# Mutations in a nanobody designed against a pterin diphosphokinase

The target was 2-amino-4-hydroxy-6-hydroxymethyldihydropteridine diphosphokinase from Candidatus Aerophobetes: MKDQSILRIFFLKMIDVYIALGTNRGSRLDNIRLALERLRKTVVVEKISSLYLTQPVDIKGGWFINCVIKARTDKDPLQLLNCLMQIEKRMGRIRGEREKRTIDLDLLFYGEKIIKKKTLTIPHPRLHQRRFVLVPLAEINSQLKHPVFEKTIADLLRELQDFHEVEKIEQPISN

The starting binder was a nanobody (VHH) of 113 residues: DVQLQASGGGSVQAGGSLRLSCVASQNVSSFMFIGWYRQVPGSQRERVALILGDRIIYAGSVEGRFTISRDNAKNSIYLQMNNLKPEDSAVYYCRALARDSYWGQGTQVTVSS

Co-folded model of the target and the binder:
């Protein structure tokens, strides 16, 4: 009973989200794979960008491997943020230093929502200034519109004044 | 400060082989990443082969023909280049990343048809 109703409710509750993954410590490729494995338990992963070697903007601790995913979720923004923070915490082995995390997971977009709270800002407040975000994001959806600037990712990347190195090094992780 | 010295370039006919060497001033096992890039005049440097942790990644144009290897005892990285083609002619550079990115001086490879 109600299988059609449950299916309709499920589809209406699923929201497109974009999440950036970054790591500059330990076995970087393994960190990305483990983070993706854990993310698949929390969100429905639809697309994964290539892996990129990226120059750190202003962080001590070395160069990053970055990628971006597109996913779908039935969690609200704060619930999703909390899940991402828990994944970071369980993967982190060093306390007290922000630059010493094993993995960084950043919520970039939650549908077309605009949220400006101290605990959560969506779209991510600096994504439009970061080549290491915009390049992999453009790979998976260059036509995504930023709800504040009303520009596509392609447009934002073209206007970008960030010249830090971003180099594709590996094809997207499968599965 | 890390210093890298690349060598082993030269001229060879198509189908031939060359082996490039890159000697580092510190233990090569300590780098996050080390590899080979090449540049043709007027073009951007392109990645040829990379050791990233325990993974090896090749550019598609050289896969199956080039082999990167590491000798920790000699602080050296090698690029064995087989079945060379005129398109492989370039200046080859080794690169290492620790906290910063370091480049060796180039070594010229010229492949004649």
């Amino acid at each position: 009973m109600k299988d059609q109703s449950i299916l309709r409710i499920f589809f209406l509750k699923m929201i497109d989200v974009y999440i950036a993954l970054g790591t500059n410590r330990g076995s970087r490729l393994d960190n990305i794979r483990l983070a993706l494995e854990r993310l698949r338990k929390t969100v429905v992963v639809e697309k994964i960008s290539s892996l990129y070697l990226t120059q750190p903007v202003d962080i001590k601790g070395g160069w990053f491997i970055n990628c971006v995913i597109k996913a779908r979720t039935d969690k609200d923004p704060l619930q999703l943020l909390n899940c991402l923070m828990q994944i970071e915490k369980r993967m982190g082995r060093i306390r007290g230093e922000r630059e010493k995390r094993t993995i960084d997971l950043d919520l970039l977009f939650y549908g077309e929502k605009i949220i400006k709270k101290k605990t959560l800002t969506i779209p991510h407040p600096r994504l439009h200034q970061r080549r290491f975000v915009l390049v992999p994001l453009a790979e998976i959806n260059s036509q995504l519109k930023h709800p504040v600037f009303e520009k596509t990712i392609a447009d934002l990347l073209r206007e970008l004044q960030d010249f830090h190195e971003v180099e594709k090094i590996e094809q997207p992780i499968s599965n | 400060d890390v210093q890298l010295q690349a060598s082993g370039g030269g001229s060879v006919q198509a189908g031939g082989s060359l082996r490039l060497s890159c000697v580092a001033s510190q233990n090569v096992s300590s780098f996050m990443f080390i590899g080979w890039y090449r540049q043709v005049p007027g073009s951007q440097r392109e990645r040829v082969a990379l050791i990233l942790g325990d993974r090896i990644i090749y550019a598609g144009s050289v896969e199956g023909r080039f082999t990167i290897s590491r000798d920790n005892a000699k602080n050296s990285i090698y690029l064995q280049m087989n079945n060379l083609k005129p398109e492989d002619s370039a200046v080859y550079y080794c690169r290492a990343l620790a906290r910063d990115s370091y480049w060796g001086q180039g070594t010229q490879v010229t492949v004649s048809s």

The site comprised target strand residues L53, I65 and E167 to E170, helix residues R28 and L29, and loop residues including W63 and E165. The binder met it with all three CDR loops and framework residues Y37 and R47. Numbering is sequential along each chain and follows no antibody scheme.

All structures and outcomes were computed, and none was tested by experiment. Each mutant was compared with the parent sequence, the best design at that point.

## 1. Position 30

S to T at position 30 scored level with the parent sequence and was not kept. Neither side chain made a stable target contact from this CDR1 position.

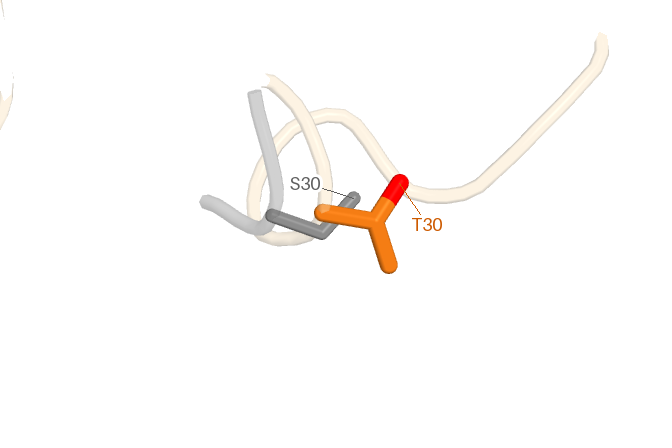
S to T at position 30, with the old side chain gray and the new orange; target residues, blue in close-ups, are too distant to appear. These views use one predicted model apiece and draw its polar contacts as dashes; only those that persist from model to model count as bonds in the text.

## 2. Position 56

I to N at position 56 left the ranking about the same and was not adopted. This CDR2 residue had no lasting contact with the target, whether hydrophobic or polar.

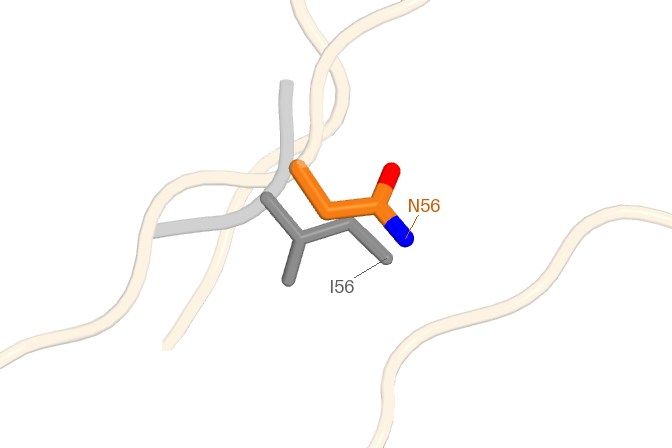
I to N at position 56, with no target residue near enough to draw.

## 3. Position 98

A to T at position 98, in CDR3, ranked alongside the parent sequence, which was retained. Alanine grazed target G62, and threonine merely brushed target W63.

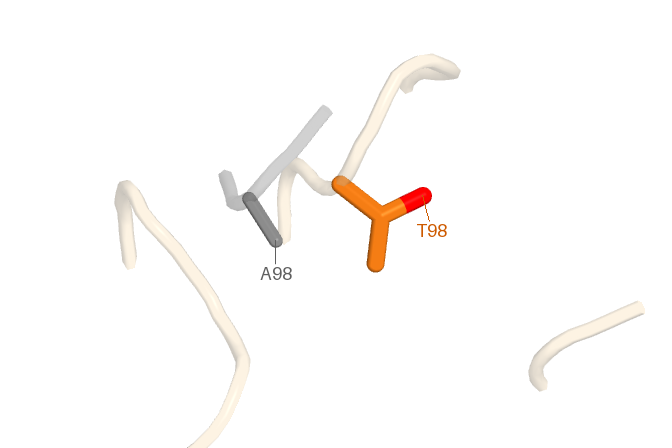
A to T at position 98, with no target residue within drawing range.

## 4. Position 57

I to V at position 57 made little difference to predicted binding and was not kept. Isoleucine lightly touched target I169 and E170, whereas the shorter valine reached only I169. Binder L52, also in CDR2, gained packing against I169.

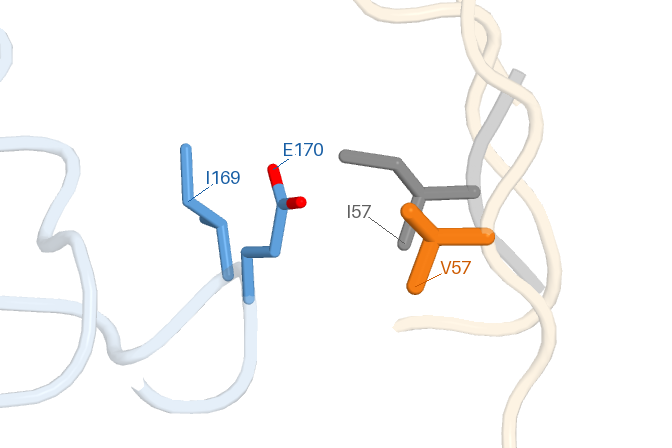
I to V at position 57, beside target I169 and E170.

## 5. Position 97

L to I at position 97 scored above the parent sequence and was carried forward. Both isomers packed from CDR3 against target L53 and W63, so the contacts did not explain the gain. Isoleucine branches closer to the backbone and may have suited the local conformation better.

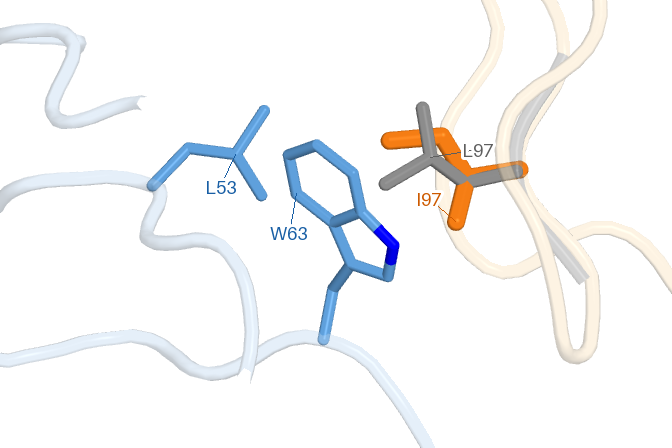
L to I at position 97, with target L53 and W63.

## 6. Position 101

S to M at position 101 ranked worse and was rejected. Methionine lay against target W63, as serine had. With no new partner gained, the long, flexible side chain may have been harder to accommodate in this part of CDR3.

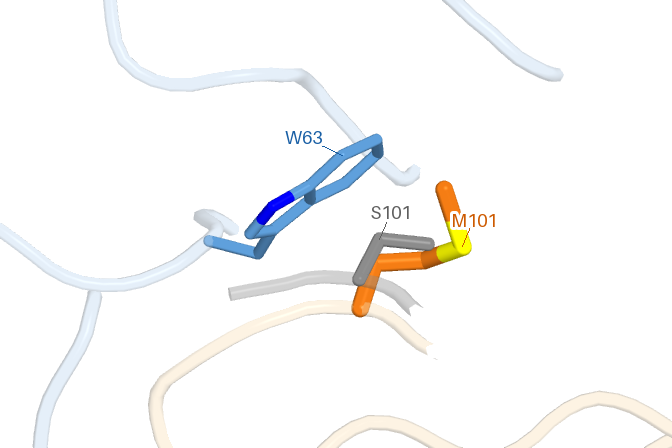
S to M at position 101, next to target W63.

## 7. Position 101

S to K at position 101 was predicted to weaken binding greatly, so serine stayed. Lysine kept the contact with target W63 and added a salt bridge to target E165, but binder I97 lost its packing against target L53. The new charge pair apparently could not offset the cost of a longer side chain.

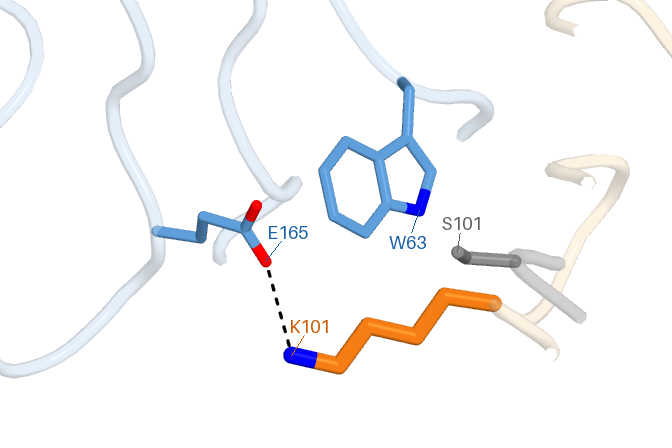
S to K at position 101, with target W63 and E165.

## 8. Position 32

M to E at position 32 ranked better, and this mutant became the parent sequence. Methionine had packed against target R28, whereas glutamate formed a salt bridge with it, a plausible source of the gain. Its CDR1 neighbor F33 also gained packing against target W63. The improvement came although binder L50, L52 and I97 lost contact with target I169, I65 and L53, respectively.

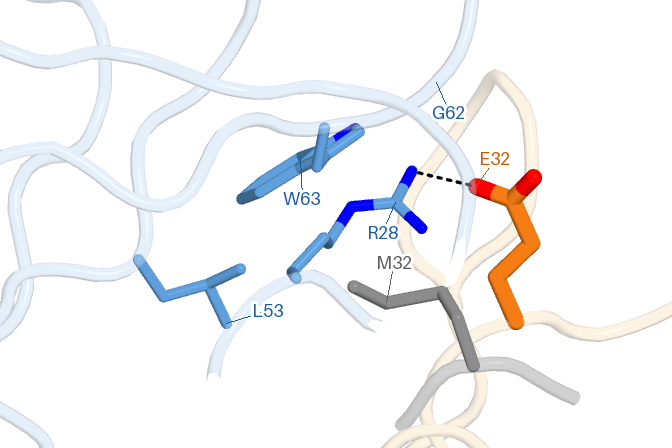
M to E at position 32, with target R28, L53, G62 and W63.

## 9. Positions 55 and 101

R to E at position 55, combined with S to Y at position 101, scored far below the parent sequence and was discarded. In CDR2, R55 had packed against target L29 and paired with D30, near the like charge of R33. Glutamate instead lay against target S27 to L29 and hydrogen-bonded to the backbone of R28 and L29. Tyrosine kept serine's contact with target W63 and added packing and a hydrogen bond to Q55.

Elsewhere, binder L52 changed partners, F33 lost target R28, and R95 lost its salt bridge to target E167. This suggested a shifted pose, although neither mutation could be blamed alone.

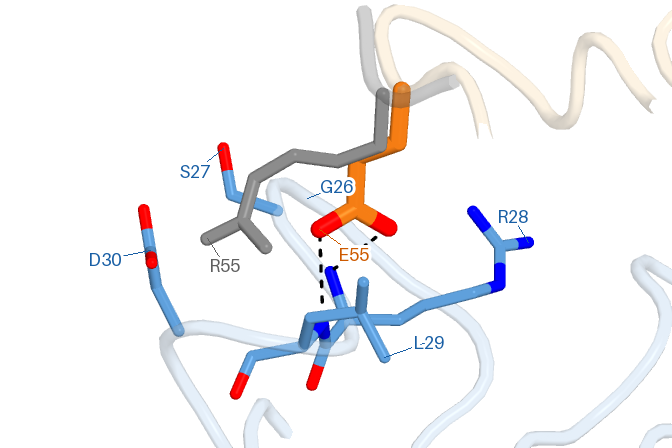
R to E at position 55, with the old binder laid onto the new pose beside target G26 to D30.

## 10. Positions 55 and 95

The mutant with R to W at position 55 and R to N at position 95 ranked far worse and was dropped. It could not be placed reliably on the target, leaving its contacts unknown. Neutral side chains could not reproduce the salt bridges from R55 to target D30 or from R95 to target E165 and E167. That loss probably mattered, but the two mutations were not separated.

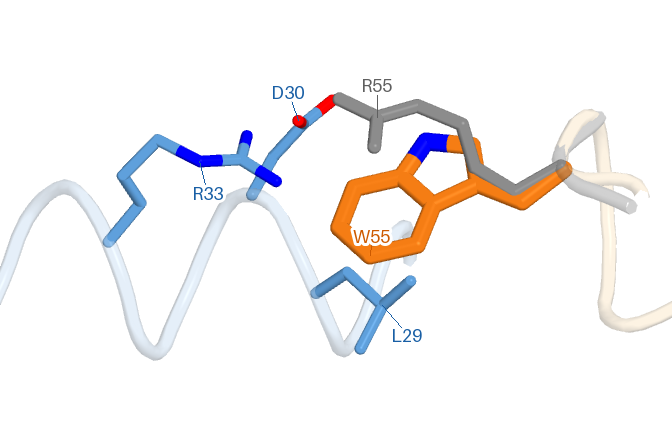
R to W at position 55, with the mutant laid onto the earlier pose near target L29, D30 and R33.

## 11. Position 33

F to L at position 33 was predicted to weaken binding and was not kept. Phenylalanine had spanned target R28, L53 and W63, while leucine retained only L53. Binder E32 gained packing against R28, but the broad aromatic ring seemed better suited to the flat arginine and tryptophan groups.

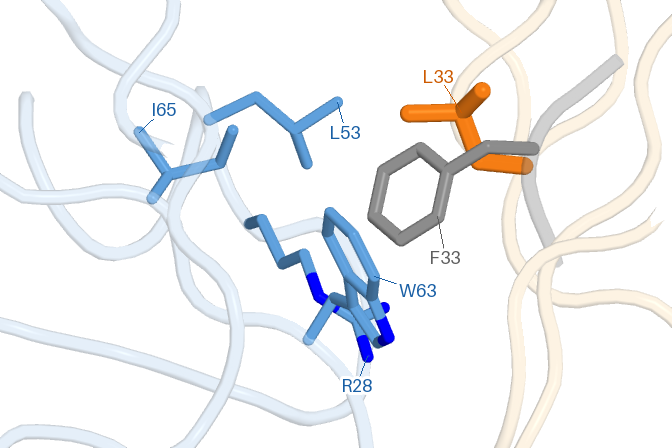
F to L at position 33, among target R28, L53, W63 and I65.

## 12. Positions 32 and 52

Together, E to S at position 32 and L to Y at position 52 scored above the parent sequence, and both were carried forward. Serine gave up the salt bridge and only skimmed target R28. Where leucine had contacted target L29, tyrosine packed against R28, I65, I169 and E170 and hydrogen-bonded to E170.

Binder F33 and L50 gained packing against target I65 and I169, respectively. Binder R47 moved its hydrogen bond from the backbone of target I169 to that of K168, and R55 lost its pairing with target D30. Tyrosine's ring and hydroxyl plausibly suited this partly hydrophobic, partly charged patch, but its contribution was not isolated.

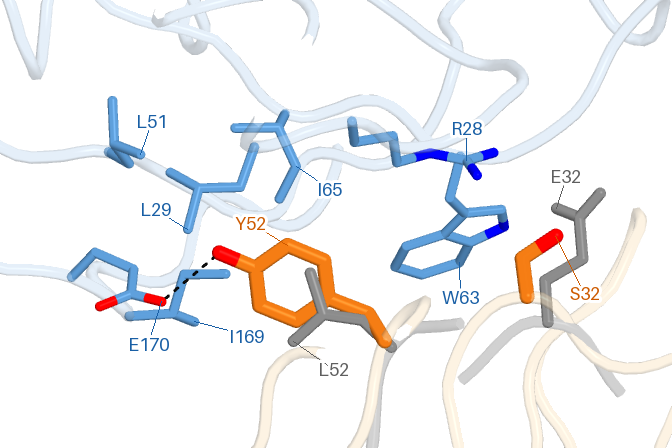
L to Y at position 52 and E to S at position 32, with target residues including R28, I65, I169 and E170.

## 13. Position 50

L to I at position 50 ranked far worse, so leucine remained in CDR2. Both isomers contacted target I169. However, binder F33 lost packing against target W63 and R47 against target E167, while binder I57 moved from target I169 to E170 and I97 gained target L53. The altered branching may have disturbed neighboring side chains.

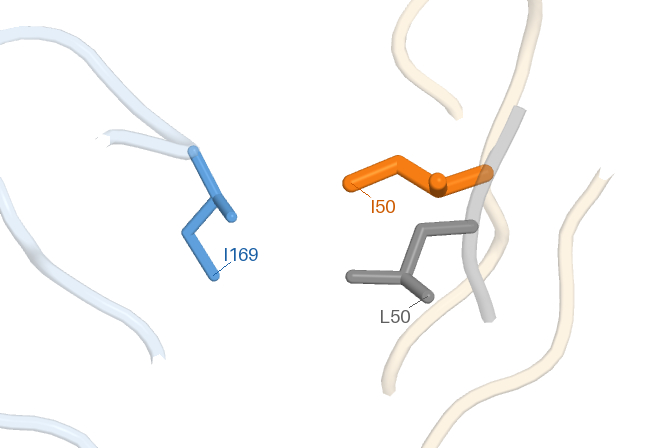
L to I at position 50, beside target I169.

## 14. Position 101

With S to L at position 101, the design scored below the parent sequence and was set aside. Contact with target W63 persisted, and binder I57 and I97 gained packing. Yet binder R95 lost its salt bridge to target E165, and R47 its packing against target E167. Extra bulk again appeared costly here.

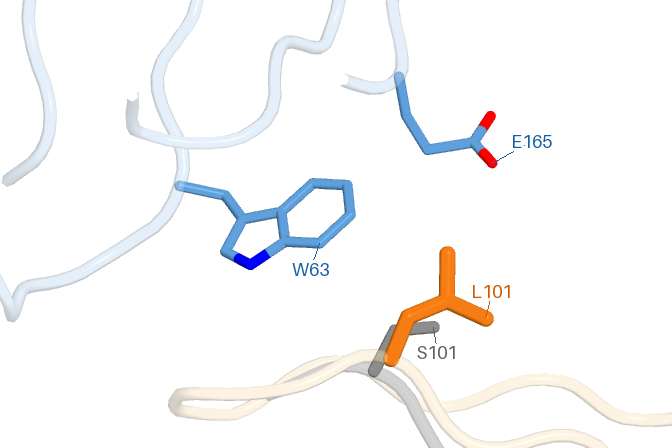
S to L at position 101, with target W63 and E165.

## 15. Positions 33 and 57

F to P at position 33 with I to L at position 57 was predicted to weaken binding sharply, and neither was kept. Of phenylalanine's target partners, R28, L53, W63 and I65, proline retained only L53. Leucine preserved isoleucine's contact with target I169. The backbone of binder S32 gained a hydrogen bond to R28, but binder R47 and L50 lost packing along the target strand. Removing the ring was a likely cause, though an effect of position 57 could not be excluded.

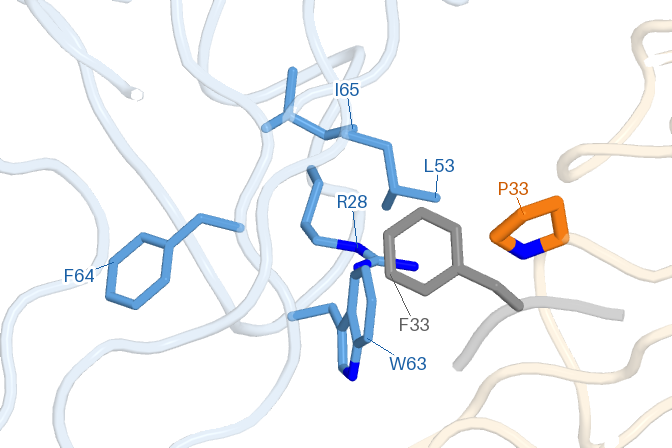
F to P at position 33, with target R28, L53 and W63 to I65.

## 16. Position 32

S to G at position 32 scored about the same, and serine was retained. Both residues only grazed target R28, suggesting that the serine side chain contributed little.

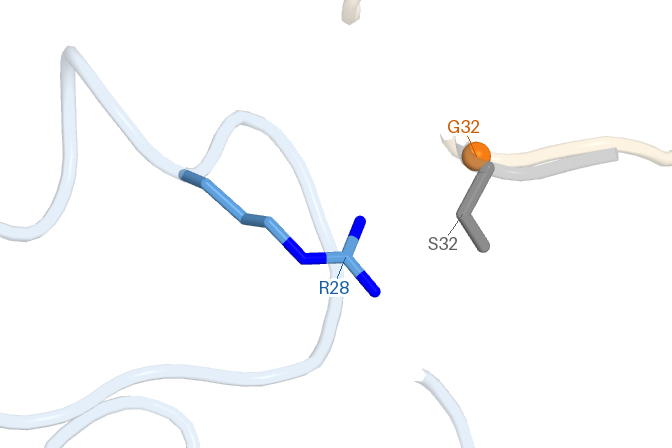
S to G at position 32, near target R28.

## 17. Position 97

I to L at position 97, a return to the starting residue, ranked far worse and was rejected. Leucine kept the packing against target W63 and added L53, so the contacts did not account for the decline. The preference for isoleucine matched that seen in mutant 5.

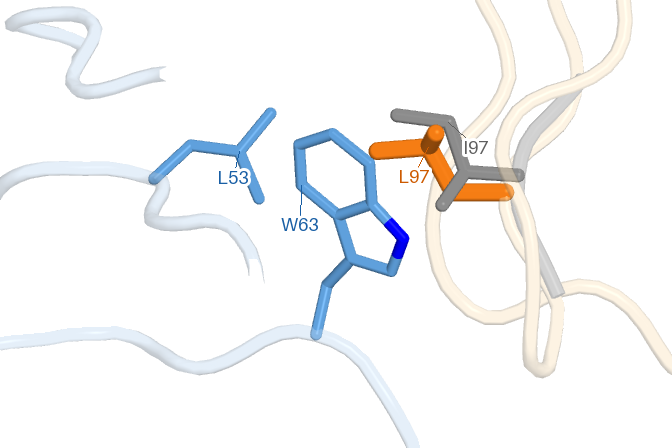
I to L at position 97, with target L53 and W63.

## Final design and target preferences

Mutant 12 was the best overall, ranking far better than the start, with a confidently predicted interface. It carried M to S at position 32, L to Y at position 52 and L to I at position 97.

Final sequence: DVQLQASGGGSVQAGGSLRLSCVASQNVSSFSFIGWYRQVPGSQRERVALIYGDRIIYAGSVEGRFTISRDNAKNSIYLQMNNLKPEDSAVYYCRAIARDSYWGQGTQVTVSS

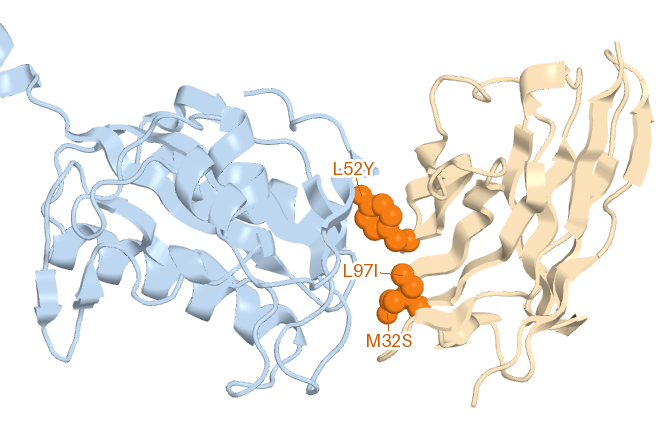
The final complex, with the target pale blue, the binder pale orange and the side chains that differ from the start as orange spheres.

The predictions favored aromatic side chains at binder positions 33 and 52: phenylalanine across target R28, L53, W63 and I65, and tyrosine, tested only together with S32, reaching I169 and E170. Glutamate was preferred to methionine at position 32, opposite target R28, although serine or glycine sufficed alongside Y52. Target E165 and E167 were met by positive charge from binder R95, with binder R47 and Y37 also engaging E167. Binder R55 paired with target E170.

Aliphatic shape mattered, with leucine favored at position 50 against target I169 and isoleucine at position 97 against target W63. The predictions argued against exchanging these isomers, removing the ring at position 33 or enlarging S101, even where new contacts appeared. They also disfavored replacing R55 and R95, though only on the evidence of double mutants.